# A nanobody against Nitrososphaera Pcc1

The target is the transcription factor Pcc1 from Nitrososphaera, possibly a single domain of it.

Target sequence: MKSYRAKIRVSAKSSRVAASIHDALAPDLKRLPKTEGRAAISLKNSDIIFDIETPDIASLRASINSYIRLADASYKCIVTAASNN

Starting nanobody, numbered sequentially along the chain: QVQLVESGGGSVQAGGSLRLSCVASGDISSLGMMGWFRQAPGKEREGVAALSTRTGSAYYADSVKGRFTVSLDNAKNTVYLQMNSLKPEDTALYYCAAAPSLLLNWYRPKWWDYWGQGTQVTVSA

Co-folded model of the target and the binder:
């Protein structure tokens, strides 16, 4: 079986910001649709790493778009919370 | 390397309770997720419950929601599965599992890195 893989590294300005974005994604796992491929999210220093594997290119593109949106939303929530303190 | 050792399995009548324990050792600081799987004879291994080791966010299979609770004791490096209102359908070999990442498909065994040897749970009518 052929598989299509992508590894996305999102570099935050600090390890604290990276950890906050990463940890905010945990509640969203419950809301994501079930998928046949692998989707793993790792935290390494100031980097958040998405490791994605899908059975076809269209699914890979859709997954990349979804996870980037999720990371952006998590970042915006964190920035908004910090601004309102 | 991470080692996982389960305990707490046994036999109980329907409606009873059991608490499973899984002690983790080795490079446990690298773990992002821990969880429980089960396999009944002639069936595929299926996800039961999991949690994020960083945040404590918990995830459950629909068949166990409201009856089972997963928790982590960081001081003891031990993950627990509290099983209440047990049914004969819960009879299975229960496995502890761990991974270095958050897994969106947590309920699929294929993506988990570390496994225990399993502990048997038997629920009689």
């Amino acid at each position: 079986m052929k598989s299509y893989r992508a590894k996305i590294r999102v570099s935050a300005k600090s390890s604290r910001v990276a950890a906050s974005i990463h940890d905010a994604l945990a509640p969203d796992l419950k809301r994501l649709p079930k998928t046949e491929g692998r989707a793993a999210i790792s935290l390494k220093n100031s980097d958040i790493i998405f490791d994605i594997e899908t059975p076809d290119i269209a699914s890979l593109r859709a997954s990349i778009n979804s996870y980037i949106r999720l990371a952006d939303a998590s970042y915006k929530c964190i920035v908004t919370a910090a601004s309102n303190n | 390397q991470v080692q996982l050792v389960e305990s707490g399995g046994g036999s109980v009548q329907a409606g009873g309770s059991l608490r499973l324990s899984c002690v983790a050792s080795g490079d446990i600081s690298s773990l992002g997720m821990m969880g429980w799987f089960r396999q009944a004879p002639g069936k595929e291994r299926e996800g039961v419950a999991a949690l994020s080791t960083r945040t404590g966010s918990a995830y459950y299979a629909d068949s166990v929601k409201g009856r089972f609770t997963v928790s982590l004791d960081n001081a003891k490096n031990t993950v627990y599965l509290q099983m209440n209102s047990l049914k004969p359908e819960d009879t299975a070999l229960y496995y502890c599992a761990a991974a270095p990442s958050l897994l969106l498909n947590w309920y699929r065994p294929k993506w988990w890195d570390y496994w225990g040897q399993g502990t048997q749970v038997t629920v009689s009518a």

All structures and effects on binding described here are predicted, and none has been measured.

## CDR1 and the target's helix

Trial 1 changes the nanobody's Gly32 to Ser, and the modelled interaction gets stronger. The glycine in CDR1 has no steady contact, while serine just reaches the target's His22. In CDR2, Ser57 also settles against the target's Ala26, although Ser101 leaves Ala40. So light a touch hardly explains the gain, and serine may instead help by restricting a flexible loop. This design becomes the current lead.

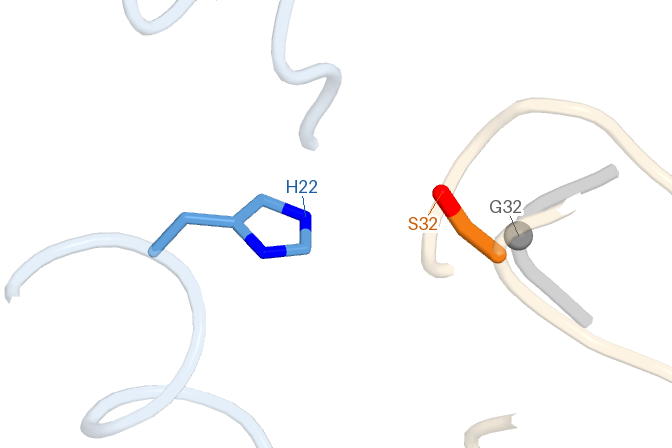
Gly32 to Ser beside the target's His22, with the old side chain in gray, the new one in orange and target residues in blue. Only one of the repeated predictions is pictured each time, with dashes for its possible hydrogen bonds; the text counts only contacts that most of the models share.

## Around the target's loop

Trial 2 combines Leu104 to Asn with Asn105 to Thr in CDR3, giving a design that is less likely to bind, by the model. Leu104 lies against the target's Leu29, Leu32, Ala39, Ile41 and Tyr67. Asparagine keeps the backbone hydrogen bond to Ala39 but gives up most of this hydrophobic patch. Thr105 only brushes the target's Gly37, whose backbone Asn105 hydrogen-bonds. Either loss could be responsible.

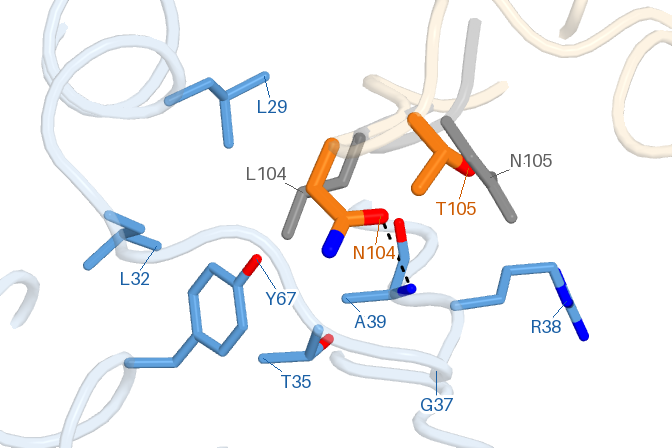
Leu104 to Asn and Asn105 to Thr, with the target's Leu29, Leu32, Gly37, Ala39 and Tyr67.

In trial 3, Asn105 to Phe makes the modelled interaction much weaker. The variant has no reliably predicted placement, so its contacts are unknown. A phenyl ring cannot replace the amide's hydrogen bond to the target's Gly37 and may be too bulky for this loop.

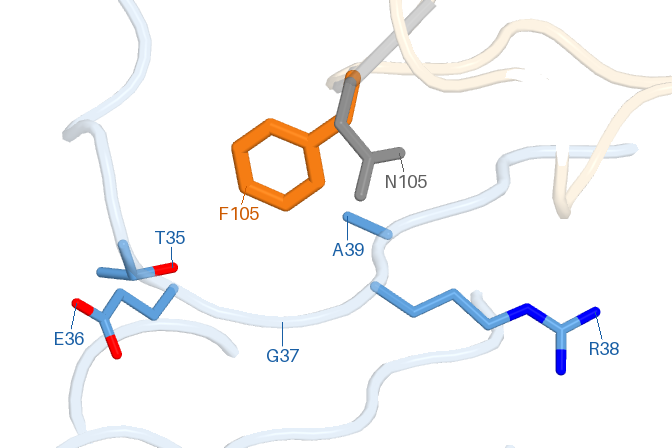
Asn105 to Phe near target residues Thr35 through Ala39.

Trial 4 pairs Ser57 to Thr in CDR2 with Trp111 to Phe in CDR3, and the model rates the design more likely to bind. Threonine rests on the target's Ala26 as serine does, and the smaller ring still covers Gly37 and Arg38, while the nanobody's Leu102 loses touch with Leu29. These contacts do not explain the gain, and neither mutation can be credited alone. Both enter the current lead.

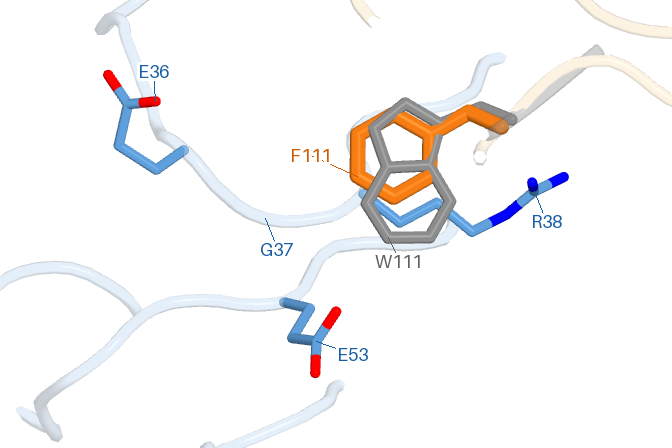
Trp111 to Phe, with the target's Glu36, Gly37 and Arg38.

## CDR3 along the target's strand

With Ser101 to Glu in trial 5, the modelled interaction weakens sharply. Serine hydrogen-bonds to the target's Ser42. Glutamate instead forms a salt bridge with Arg38 and lies across Ala40, Ile41 and Ser42. The added contacts suggest no benefit can offset fitting a long, charged side chain so close to the strand.

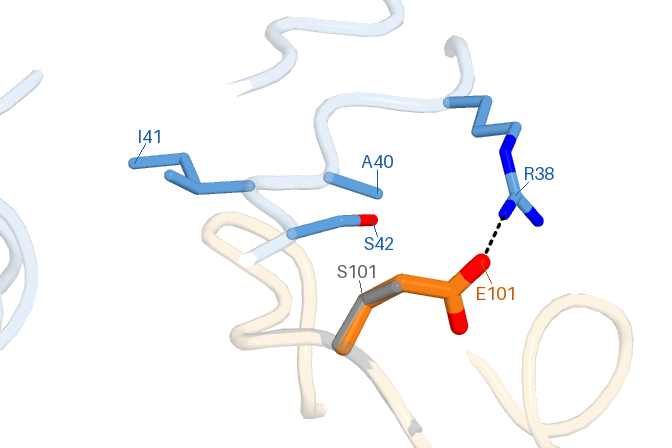
Ser101 to Glu, with the target's Arg38, Ala40, Ile41 and Ser42.

Trial 6, Asn105 to Asp, leaves the design far less likely to bind, by the model. Aspartate loses the hydrogen bond to the target's Gly37 backbone and only grazes Gly37, Arg38 and Ala39, while the nanobody's Phe111 slips off Gly37. Since the two side chains have almost the same shape, the position probably needs asparagine's neutral hydrogen-bond donor, which phenylalanine also lacks.

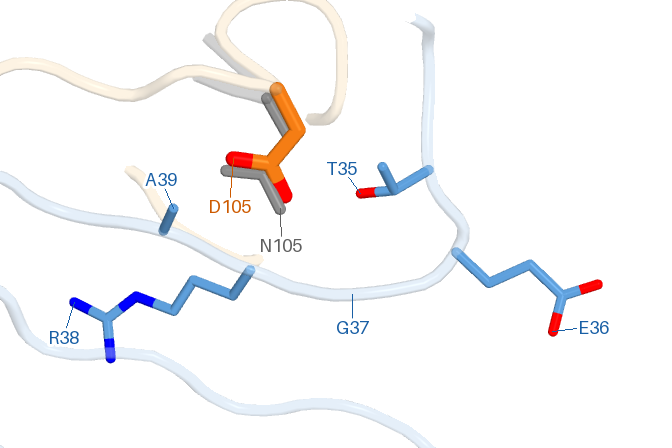
Asn105 to Asp beside the target's Thr35, Gly37, Arg38 and Ala39.

Leu103 to Glu, in trial 7, greatly weakens the modelled interaction. Leucine sits on the target's Ala40, whereas glutamate moves to Arg38 and Ala39 and hydrogen-bonds to the Ala39 backbone. Its neighbours suffer too: Ser101 loses its bond to the target's Ser42, and Leu104 leaves Ile41. Polar contacts seem a poor substitute for a well-fitted nonpolar one here.

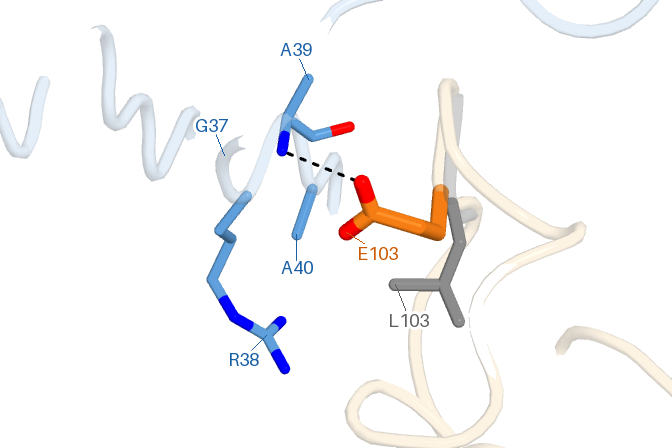
Leu103 to Glu, with target residues Gly37 through Ala40.

## The helix face and the adjoining strand

Trial 8 makes two mutations, Tyr59 to Lys in CDR2 and Leu102 to Tyr in CDR3, and binding becomes much less likely, by the model. Tyr59 hydrogen-bonds to the target's Ala26 backbone and leans on Leu29, while lysine merely skims Ala26 and Lys30. Tyr102 keeps leucine's backbone bond to the target's Ile41 and its contact with Ala26, but loses His22. Thr57 also lifts off Ala26. The grip on the helix appears to loosen, though the two mutations' shares are unknown.

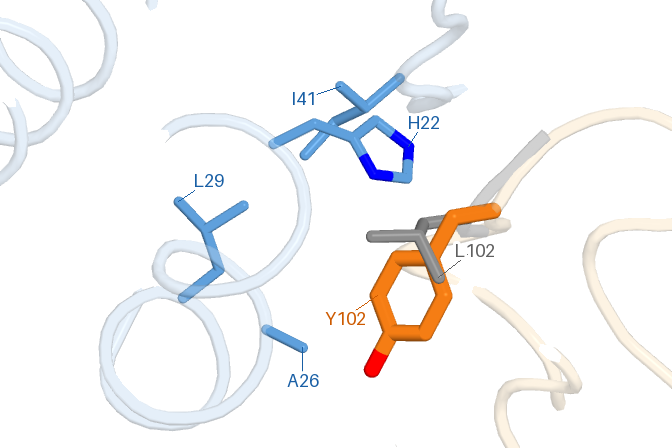
Leu102 to Tyr, with the target's His22, Ala26, Leu29 and Ile41.

In trial 9, the modelled interaction is far weaker after Arg54 to Tyr. This CDR2 arginine lies against the target's Asp23 and forms a salt bridge with it. Tyrosine rests on His22 instead, and the loss of the charge pair is the likely cost.

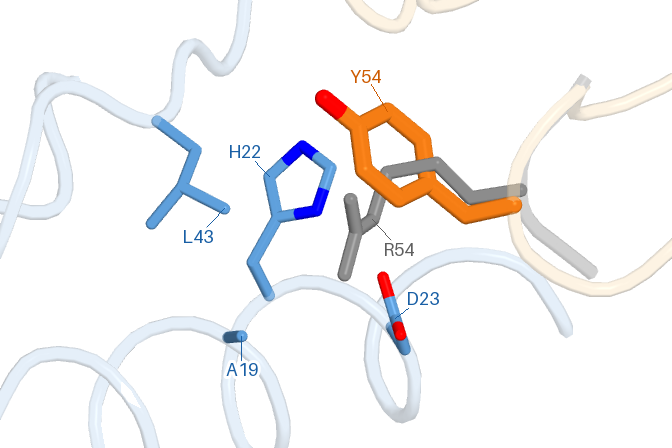
Arg54 to Tyr near the target's Ala19, His22, Asp23 and Leu43.

Trial 10 changes Leu103 to Ile, which the model finds much less likely to bind. Leucine's firm contact with the target's Ala40 gives way to glancing ones with Leu29, Ala39 and Ala40. Isoleucine is similarly hydrophobic but branches nearer the backbone. Together with the glutamate result, this suggests that leucine's particular fit on Ala40 matters.

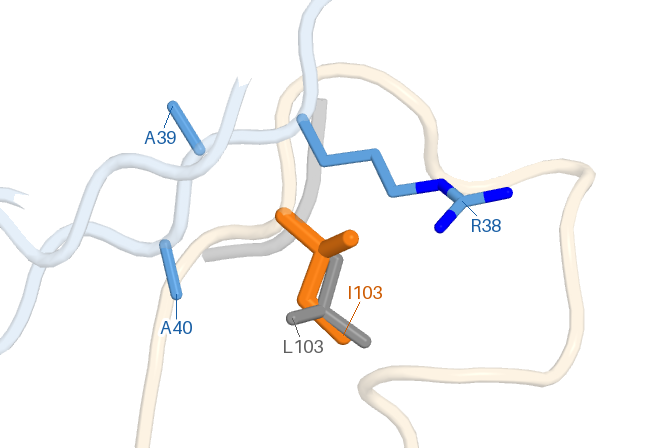
Leu103 to Ile beside the target's Arg38, Ala39 and Ala40.

For Pro100 to Ala in trial 11, the modelled interaction gets weaker. This CDR3 proline only just reaches the target's Ser42, and alanine has no steady contact. That small difference says little, but proline's rigid ring may hold the following residues in line with the target's strand.

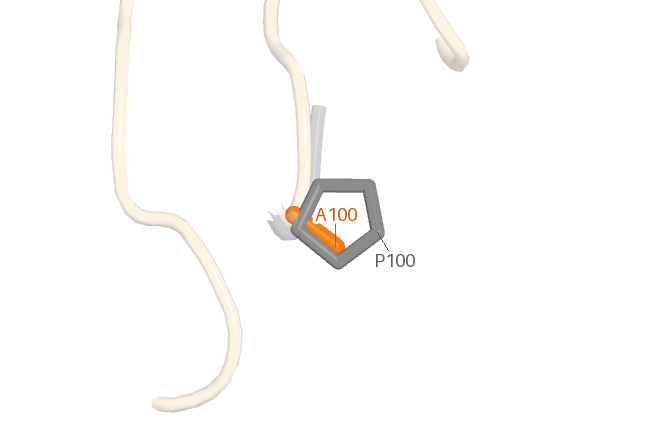
Pro100 to Ala, with no target residue close enough to be drawn.

Trial 12 joins Thr55 to Ile with Tyr59 to Arg in CDR2, and the modelled interaction weakens greatly. Isoleucine keeps threonine's contact with the target's Asp23 and adds Ala26. Arginine preserves both the hydrogen bond to the Ala26 backbone and the contact with Leu29. The contacts therefore leave the drop unexplained. As in trial 8, a positive charge arrives near the target's Lys30, but it is never tested alone.

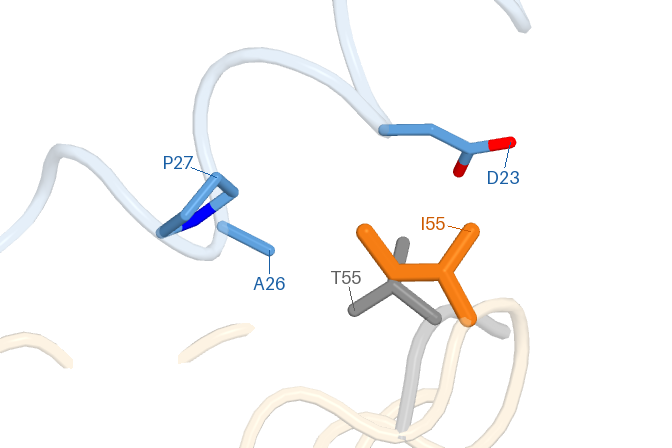
Thr55 to Ile, with the target's Asp23, Ala26 and Pro27.

## CDR3 between loop and strand

Trial 13, Leu104 to Arg, yields a design that is more likely to bind, by the model. Arginine gives up leucine's contacts with the target's Ile41 and Tyr67 but keeps Leu29, Leu32 and the backbone bond to Ala39. It also reaches Lys30 and Lys34 and hydrogen-bonds to the backbone of Leu29 and Leu32. Its long stem probably preserves nonpolar contact that the short asparagine of trial 2 cannot, while its tip satisfies carbonyls at the end of the helix. The gain comes even though the framework's Lys65 now sits near the similarly charged Lys30 of the target. Arg104 joins the current lead.

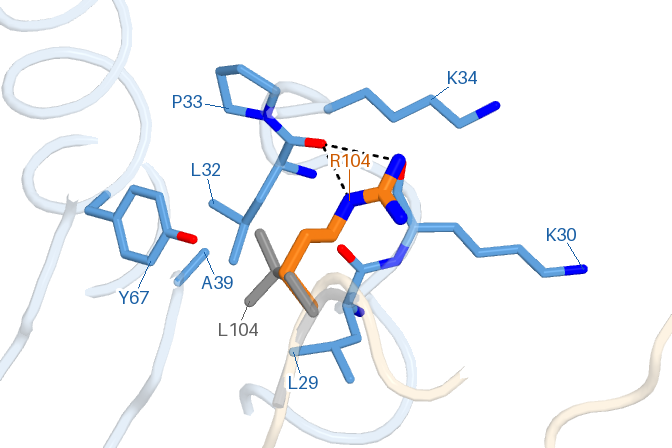
Leu104 to Arg, with the target's Leu29, Lys30, Leu32, Lys34, Ala39 and Tyr67.

Ser101 to Pro, in trial 14, makes binding far less likely, by the model. No dependable arrangement of the complex emerges. Proline lacks a backbone NH and, directly after Pro100, may distort the segment that pairs with the target's Ile41 and Ala39.

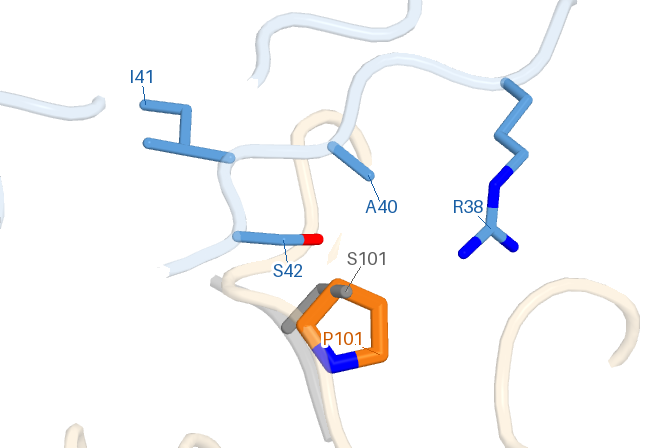
Ser101 to Pro, laid onto the current lead's pose, with the target's Arg38, Ala40, Ile41 and Ser42.

In trial 15, Phe111 to Glu weakens the modelled interaction. The ring covers the target's Gly37 and Arg38, while glutamate forms a salt bridge with Arg38 but leaves Gly37. The nanobody's Leu103 also comes off Ala40, and CDR2 shifts from Leu29 toward Lys30. A flat aromatic surface appears to serve this loop better than a charge pair.

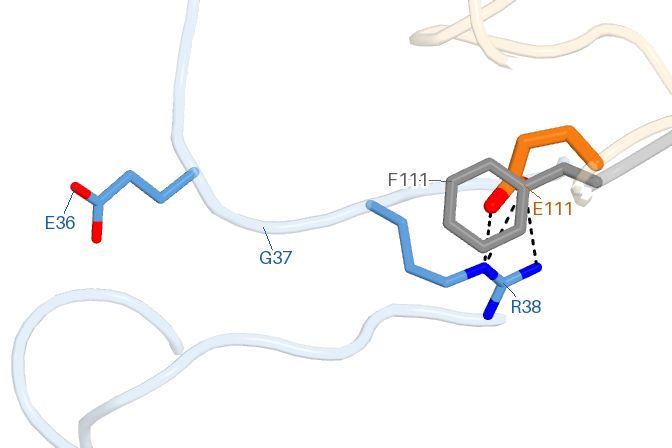
Phe111 to Glu, with the target's Glu36, Gly37 and Arg38.

Trial 16 changes Ser101 to Ala, and the modelled interaction is essentially unchanged. Alanine rests against the target's Ser42 without serine's hydrogen bond. That bond thus seems dispensable, and glutamate and proline more plausibly fail through bulk, charge or backbone shape. The current lead keeps serine.

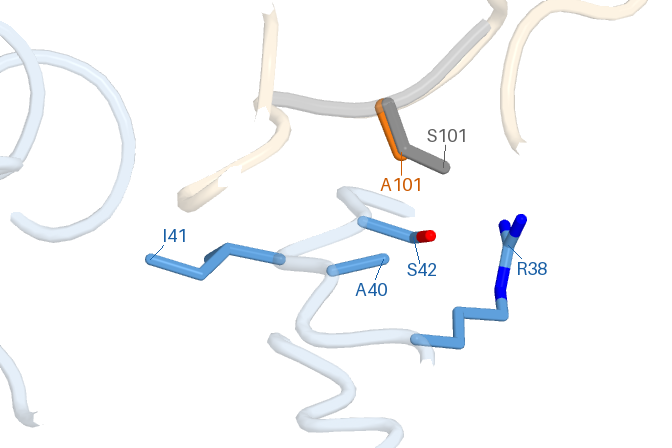
Ser101 to Ala beside the target's Arg38, Ala40, Ile41 and Ser42.

## The interface as a whole

The best design is that of trial 13, carrying Gly32 to Ser, Ser57 to Thr, Leu104 to Arg and Trp111 to Phe. By the model, it is far more likely to bind than the starting nanobody, and its interface is predicted with confidence.

Final sequence: QVQLVESGGGSVQAGGSLRLSCVASGDISSLSMMGWFRQAPGKEREGVAALSTRTGTAYYADSVKGRFTVSLDNAKNTVYLQMNSLKPEDTALYYCAAAPSLLRNWYRPKFWDYWGQGTQVTVSA

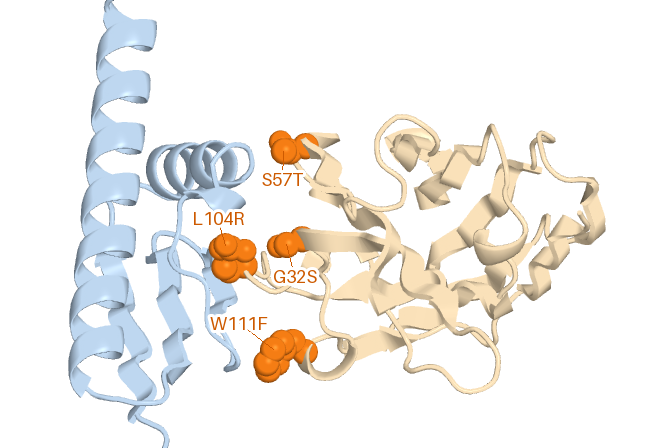
The final complex, with the target in pale blue, the nanobody in pale orange and side chains that differ from the start as orange spheres.

The predictions favor a CDR3 that pairs with the target's strand through backbone hydrogen bonds, from Leu102 to Ile41 and from Arg104 to Ala39. This segment does best with proline at 100, a small serine or alanine at 101 and leucine at 103, over the target's Ala40. Position 104 suits a long side chain that can lie along the target's Leu29 and Leu32 and donate hydrogen bonds to their backbone.

At the target's loop, the predictions favor a neutral amide at 105 for the backbone of Thr35 and Gly37, and an aromatic ring at 111 over Gly37 and Arg38. Arg108 adds a salt bridge to the target's Glu36, though its value is untested. On the helix, they favor arginine at 54 opposite Asp23. Thr55, Tyr59 and Leu102 also seem worth keeping, although they are only mutated in pairs.

The changes to avoid are proline at 101, isoleucine at 103, a bulky ring at 105 and, less certainly, a positive charge at 59. Acidic residues near the target's Arg38 are also disfavored: at 101, 103, 105 and 111 they all weaken the modelled interaction, even where a salt bridge forms.